Side-chain swaps in a nanobody against an Oscillospiraceae DUF3127 protein

The target was a DUF3127 domain-containing protein from Oscillospiraceae.

Target sequence: MKVIGFRKSSFKGDDGQTVSGVNLFLTEKCEKGEGQSCDRVYITDQRLTACGYTPKIGDEVKLEYNRYGKCSGVRLAKF

Starting nanobody, numbered sequentially along the chain: QVQLVETGGGLVQPGGSLRLSCTASGFTFDDSVMTWYRQAPGKQRELVAVINDDGTKTNYTDSVRGRFTISRDNTKNMVYLQMNSLKPEDTAVYYCNVEDSSSWGQGTQVTVSS

This is the structural model for those sequences.
């Protein structure tokens, strides 16, 4: 998926603490269809730090998900 | 309620090793990023190491990279910090924490002194 934008965000978490992170805006070809699909994916700052990813527009990335359906990692896709 | 208990600190000579443990409760442990921080007297708390939810990704502050190893056991709700080649500059109170949580344990004191 290609990063076409990102926005820093903060929320109140489940225990009332401030959770900070990034919304990634992503596109990719619509497989078996026409045009591109678009997604907004939220990932916390600590998860970005763990995977070593710094958001940059134009990056081609792969998203990783855990068994709870949460985006748990982002890595650069290699050619 | 998030509860974090750090253990394993102590007094050690330069070049020595310690293994810190963190017992965690009050949250879904295997859906959480865990982080070790440290705070020396008169300094701000700083990130030392981070581990993702399944333990497949880790990162470190540059001053500890190659010497410290973060790990986790999701069956025991524990996170660890193996500290090797300890230096006097590593002297601090060490804390574990979960994804920007405002809940902190008491920490565990690490003192590296000749």

Every structure, gain, loss and neutral result below was estimated by computation rather than measured.

The first design carried K57M in the binder's CDR2 and was predicted to be harmless, about level with the starting parent. K57 had lain against target C51 and formed a salt bridge with E64. Methionine gave up that charge pair but spread over target C51, E64, G73 and R75, while binder N59 gained contact with target A50. The broader packing may have offset the lost salt bridge. The parent stayed unchanged.

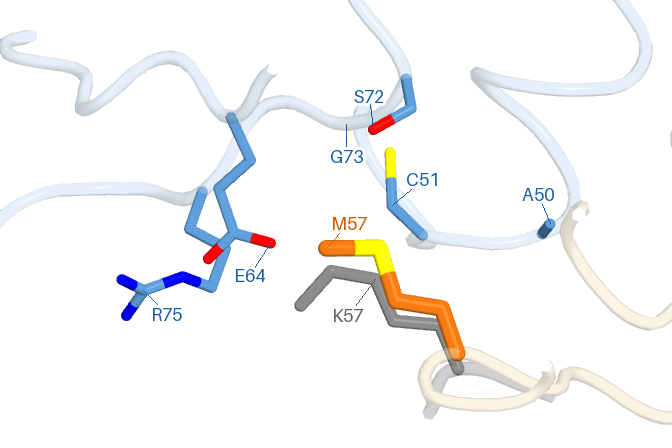
K57M near target C51, E64, G73 and R75, with the old side chain gray, the new one orange and target residues blue. Dashes in these pictures mark polar contacts in a single prediction; the discussion ignores those that don't recur across predictions.

Pairing T35S in CDR1 with T58Y in CDR2 was predicted to be harmful, and neither was kept. Binder T35 had only grazed target Q46, as T58 had target A50. The variant could not be placed reliably, and such faint contacts did not explain the loss.

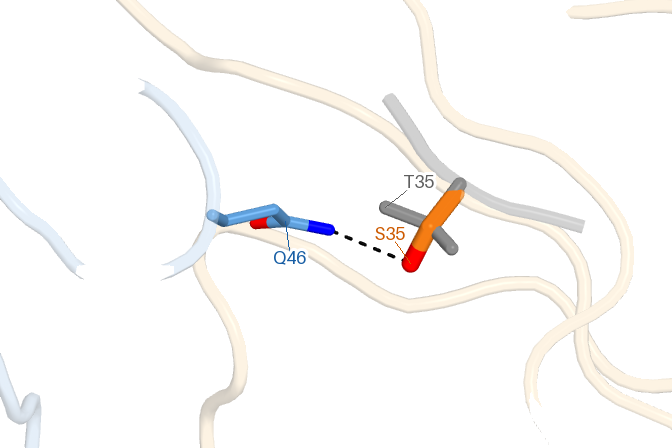
The T35S swap beside target Q46.

V50P in CDR2 came out as harmful in the prediction and was set aside. Valine had rested against T49 and A50 of the target helix. Proline is also nonpolar, but it restricts the backbone and lacks an amide hydrogen, which may have mattered in this parent. No dependable complex was available to check that.

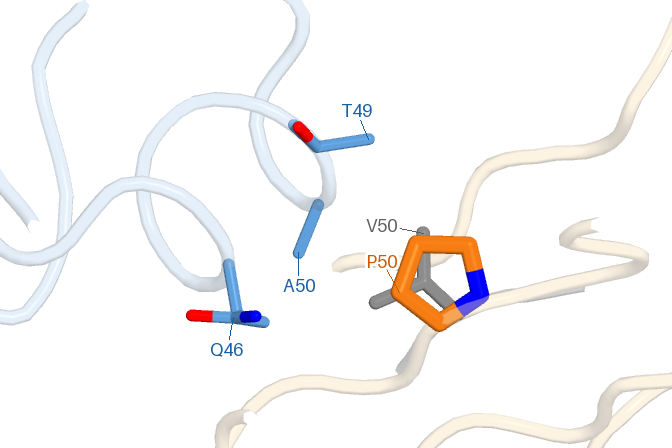
V50P with target Q46, T49 and A50.

The next design combined N52F in CDR2 with S102N in CDR3 and was predicted to be harmful. Binder N52 had been in marginal contact with target A50, and binder S102 with target Q17. The new binding arrangement was uncertain, so neither the added ring nor the new amide could be blamed. The parent stood.

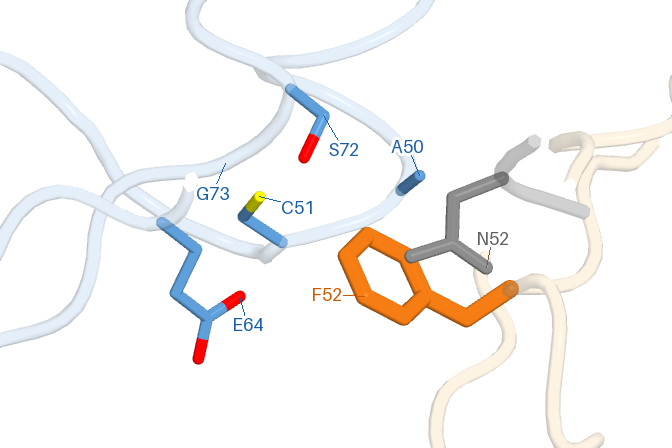
N52F among target A50, C51, E64, S72 and G73.

With I51V as its CDR2 partner, N52F again gave a design predicted to be harmful, and both swaps were dropped. Binder I51 had made no lasting target contact, and the variant had no trustworthy placement. Two losses sharing N52F hinted that a bulky ring was a poor replacement for the small amide, though that swap was never isolated.

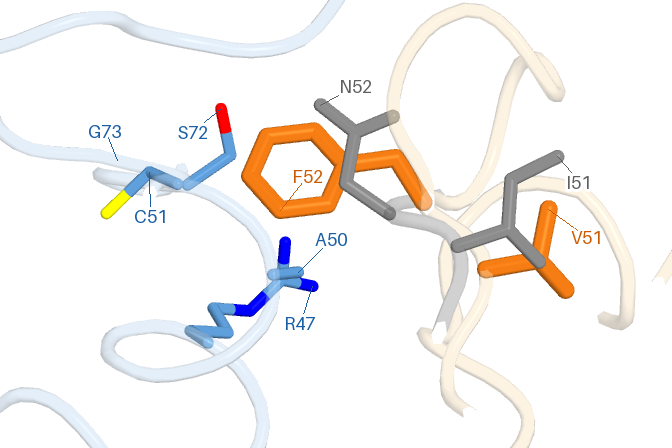
N52F and I51V with target R47, A50, C51, S72 and G73.

Two CDR3 swaps, E99L and S102N, were together predicted to be harmful and were discarded. Binder E99 had hydrogen-bonded to target T44 and formed a salt bridge with R47. A leucine side chain can do neither, a plausible cost, but the new contacts were unresolved and S102N may have contributed.

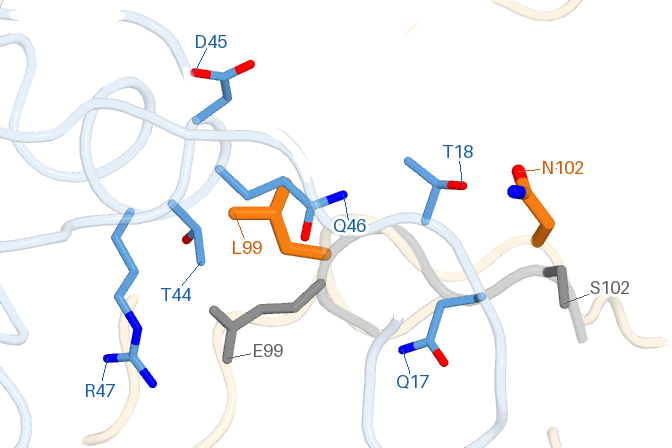
E99L and S102N laid onto the parent's pose, near target Q17, T44, Q46 and R47.

A harmful effect was predicted for D30E in CDR1 with V98R in CDR3, so the parent was retained. Binder D30 had formed a salt bridge with target R67 and both hydrogen-bonded to and leaned on Y68, whereas binder V98 had no consistent target contact. Glutamate's extra length or arginine's bulk and charge might have been disruptive, but the model was too uncertain to tell.

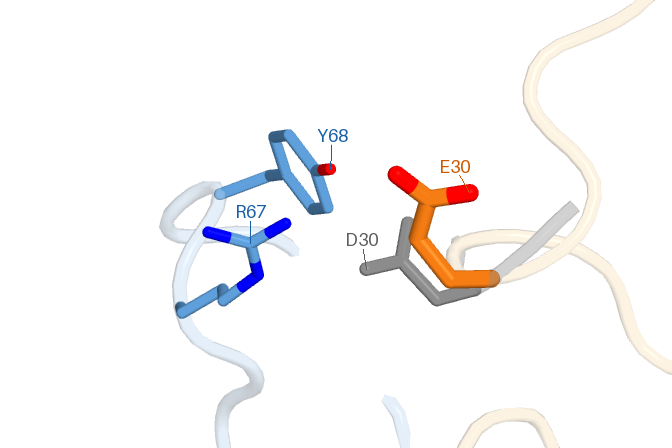
D30E overlaid on the parent's pose, beside target R67 and Y68.

D31M in CDR1 and V50Q in CDR2 made a design predicted to be harmful, which went no further. Binder D31 had formed salt bridges with target R47 and K70, a backbone hydrogen bond to R47 and a hydrogen bond to N66, while lying against Y68 and K70. Methionine removed the polar group from this cluster, and glutamine brought an amide to where valine had met target T49 and A50. Either could have hurt, and no reliable structure separated them.

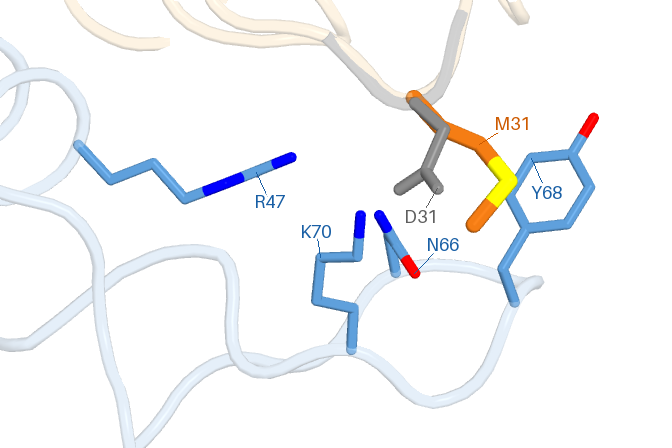
D31M superimposed on the parent's pose, with target R47, N66, Y68 and K70.

D31N in CDR1 together with K57M in CDR2 was predicted to be helpful, and this design became the parent. Binder N31 lost the salt bridges and the packing against target K70, but kept its backbone hydrogen bond to target R47, the hydrogen bond to N66 and contact with Y68. Binder M57 again covered target C51, E64, G73 and R75, and binder N59 again reached target A50. Since K57M alone had been neutral, the gain appeared to need D31N, alone or in concert with it. Asparagine has nearly the shape of aspartate, suggesting that size and hydrogen bonding mattered more here than charge.

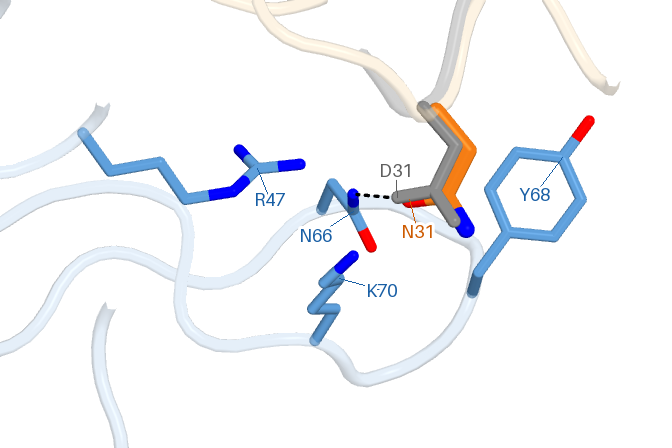
D31N among target R47, N66, Y68 and K70.

On this parent, D30F in CDR1 plus D100H in CDR3 was predicted to be harmless but no improvement, and was not adopted. Binder F30 still lay against target Y68, without the hydrogen bond to it or the salt bridge to R67. Binder D100 had touched and hydrogen-bonded to target Q46, while histidine rested on V19 and T44. Binder N31 lost its packing with target Y68 but gained a backbone hydrogen bond to K70, and binder N52 bonded to the backbone of target S72. The gains and losses seemed to cancel.

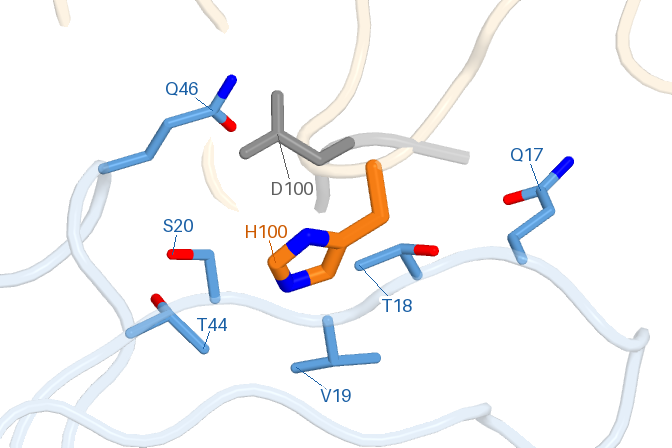
D100H with target Q17, V19, T44 and Q46.

The neighbouring CDR1 swaps S32D and V33I were predicted to be very harmful and were rejected. Binder S32 had only brushed target R47, while binder V33 had sat against target Q46 and R47. The variant found no convincing placement, and the old contacts did not explain why an added charge and a slightly larger branched side chain cost so much.

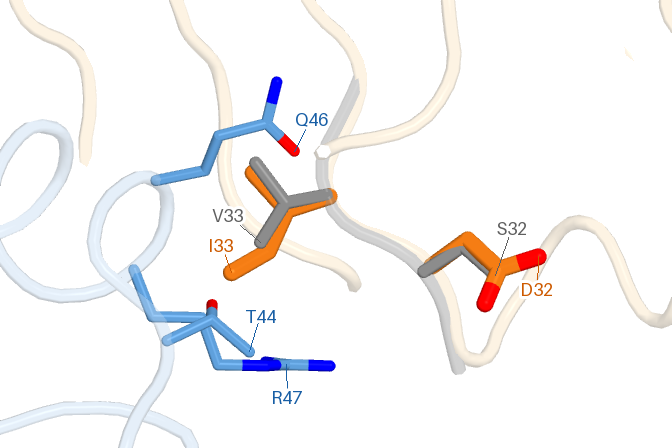
V33I and S32D laid onto the parent's pose, near target T44, Q46 and R47.

For D53S in CDR2 with S101F in CDR3, the predicted effect was strongly harmful, leaving the parent in place. Binder D53 had made a salt bridge with target R47 and a hydrogen bond to N66. Binder S101 had no stable target partner. The shorter, neutral serine could not preserve the charge pair, a likely penalty, although the unresolved complex left the phenylalanine's share unknown.

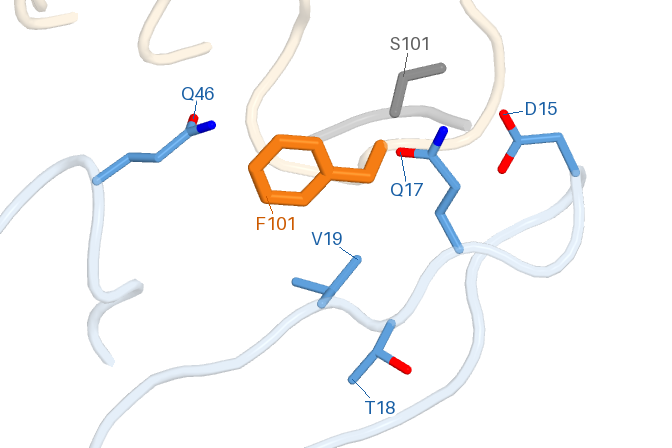
S101F near target D15, Q17, V19 and Q46.

V33L in CDR1 and E99D in CDR3 were jointly predicted to be neutral and were not carried forward. Leucine kept valine's contacts with target Q46 and R47. The shorter binder D99 lost its salt bridge to target R47 and only skimmed Q17, Q46 and R47. Binder N31 gained a backbone hydrogen bond to target K70 and binder D53 met target S72, while the binder's framework Y37 lost its hydrogen bond to target Q46. The E99 salt bridge thus looked dispensable in this setting.

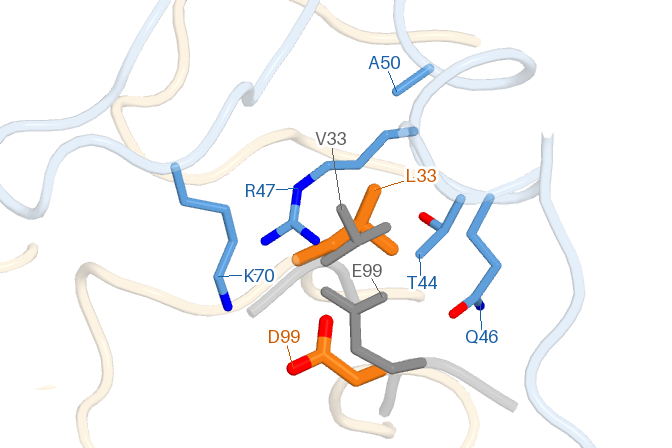
E99D and V33L with target T44, Q46, R47, A50 and K70.

A design with N31Q in CDR1 and M57F in CDR2 was predicted to be severely harmful and was dropped. Binder N31 had engaged target R47, N66 and Y68, and glutamine may have been too long to keep those hydrogen bonds and contacts. A rigid ring might likewise have fitted target C51, E64, G73 and R75 less well than flexible methionine. Without a credible complex, both remained guesses.

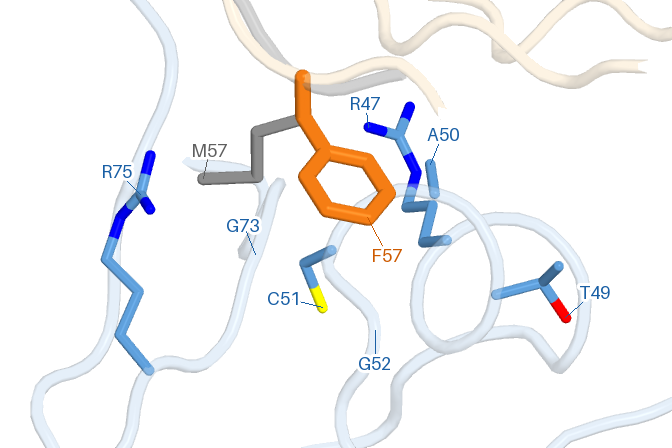
M57F overlaid on the parent's pose, near target A50, C51, G73 and R75.

S32Y in CDR1 with V50P in CDR2 was predicted to be helpful, and both entered the parent. Binder Y32 made only glancing contact with target R47 and K70, where serine had grazed R47. Binder P50 lay against target T49 and A50, as valine had. Elsewhere, binder N31 gained a backbone hydrogen bond to target K70, binder N52 bonded to the backbone of target S72, and binder D53 settled against that same serine. Binder Y37 lost its hydrogen bond to target Q46. A small reseating of the loops may have produced the gain. V50P alone had been harmful in the starting design, so the benefit apparently depended on Y32, the swaps already inherited, or both.

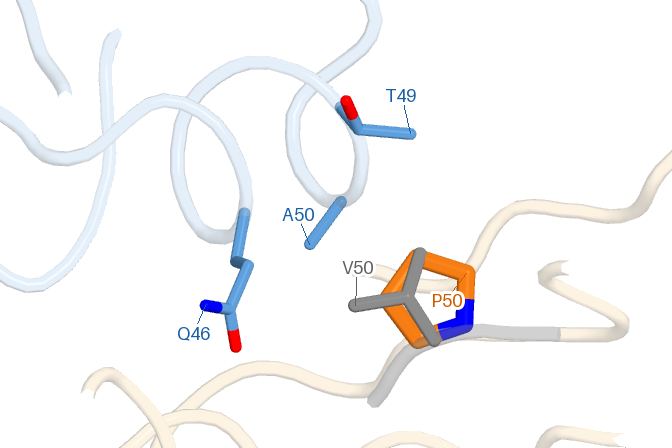
V50P beside target Q46, T49 and A50.

The prediction for V33W in CDR1 with S102Q in CDR3 was very harmful, and neither was retained. In this parent, binder V33 lay against target Q46 and R47, and binder S102 hydrogen-bonded to target D15 while touching Q17. Tryptophan may have been too large for a site that had accepted leucine, or glutamine too long for serine's hydrogen bond. The variant's own contacts could not be established.

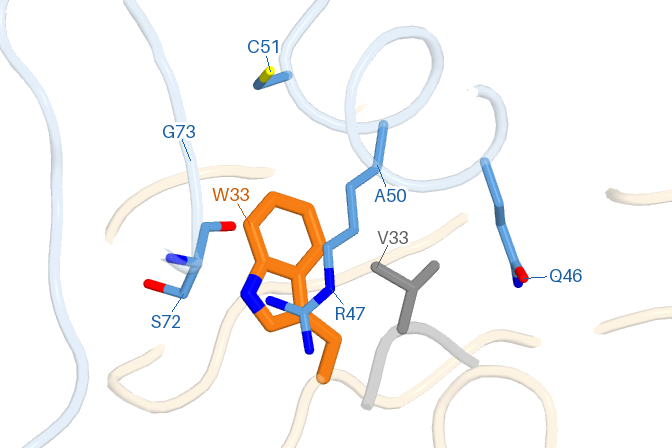
V33W among target Q46, R47, A50, C51 and S72.

N52D in CDR2 combined with S102N in CDR3 was predicted to be highly harmful, so the parent held. Binder N52 had hydrogen-bonded to the backbone of target S72. If its amide was the donor, aspartate could not have replaced it, and the swap also put a second acid beside binder D53. S102N may have disturbed the contacts with target D15 and Q17. No dependable structure distinguished these possibilities.

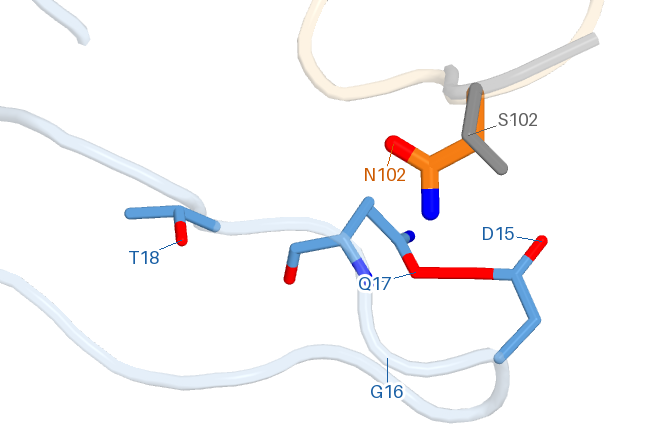
S102N superimposed on the parent's pose, with target D15, G16, Q17 and T18.

The single CDR2 swap T58K was predicted to be helpful and was kept. Threonine had scarcely reached target A50, whereas binder K58 formed a backbone-to-backbone hydrogen bond with it. Binder D100 also gained a hydrogen bond to target Q46. Lysine made no salt bridge, so the benefit may have come from replacing a beta-branched residue and letting the main chain settle against the helix.

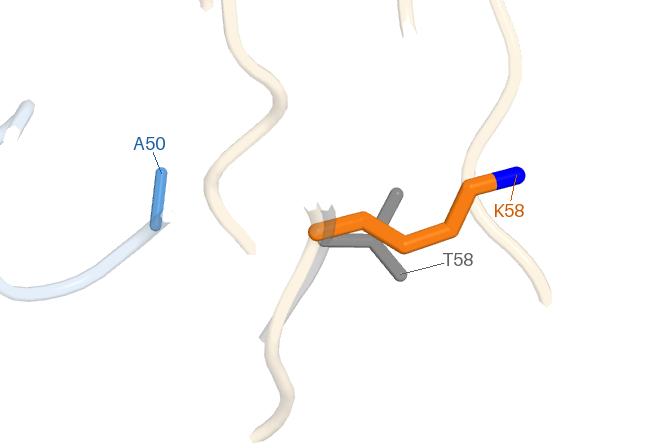
T58K beside target A50.

That design was the best overall, carrying D31N, S32Y, V50P, K57M and T58K. It was predicted to be far better than the start, with moderate confidence in its modelled interface.

Final sequence: QVQLVETGGGLVQPGGSLRLSCTASGFTFDNYVMTWYRQAPGKQRELVAPINDDGTMKNYTDSVRGRFTISRDNTKNMVYLQMNSLKPEDTAVYYCNVEDSSSWGQGTQVTVSS

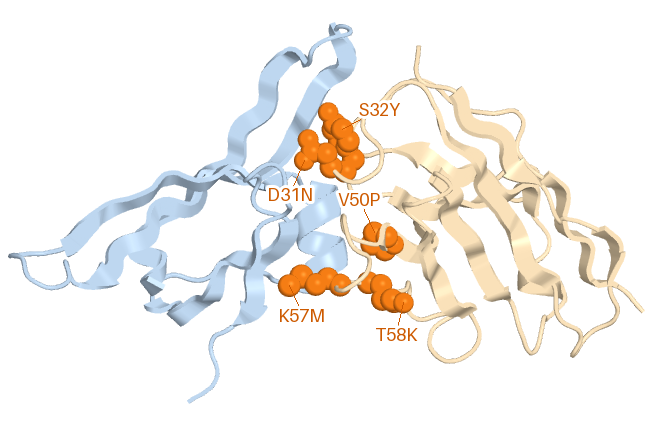
The whole final complex, with the target pale blue, the binder pale orange and the side chains that differ from the start as orange spheres.

The predictions favored a binder that met target R47 and the loop around N66 to K70 with short polar side chains. In the binder, D53 supplied an acid for target R47, N31 a neutral amide for target N66, and N52 a hydrogen bond to the backbone of target S72. Binder T28 and D30 lay against target Y68, with D30 also pairing with target R67. From CDR3, E99 engaged target T44 and R47, and D100 reached target Q17, V19 and Q46. Binder positions 30, 99 and 100 had some latitude, accepting phenylalanine, aspartate and histidine respectively in paired swaps.

Along the target helix, the predictions favored modest nonpolar side chains: valine or leucine at binder position 33, proline at 50 in the company of the other retained swaps, and flexible methionine at 57 across target C51, G73 and R75. Binder K58 and N59 added hydrogen bonds to the helix backbone.

The disfavored designs carried longer side chains at binder position 31, aromatic bulk at 33, 52, 57 or 58, a new acid at 32 or 52, no acid at 53 or 99, or an amide in place of S102. Each of these came with a second swap, so they were patterns to avoid rather than individually established causes.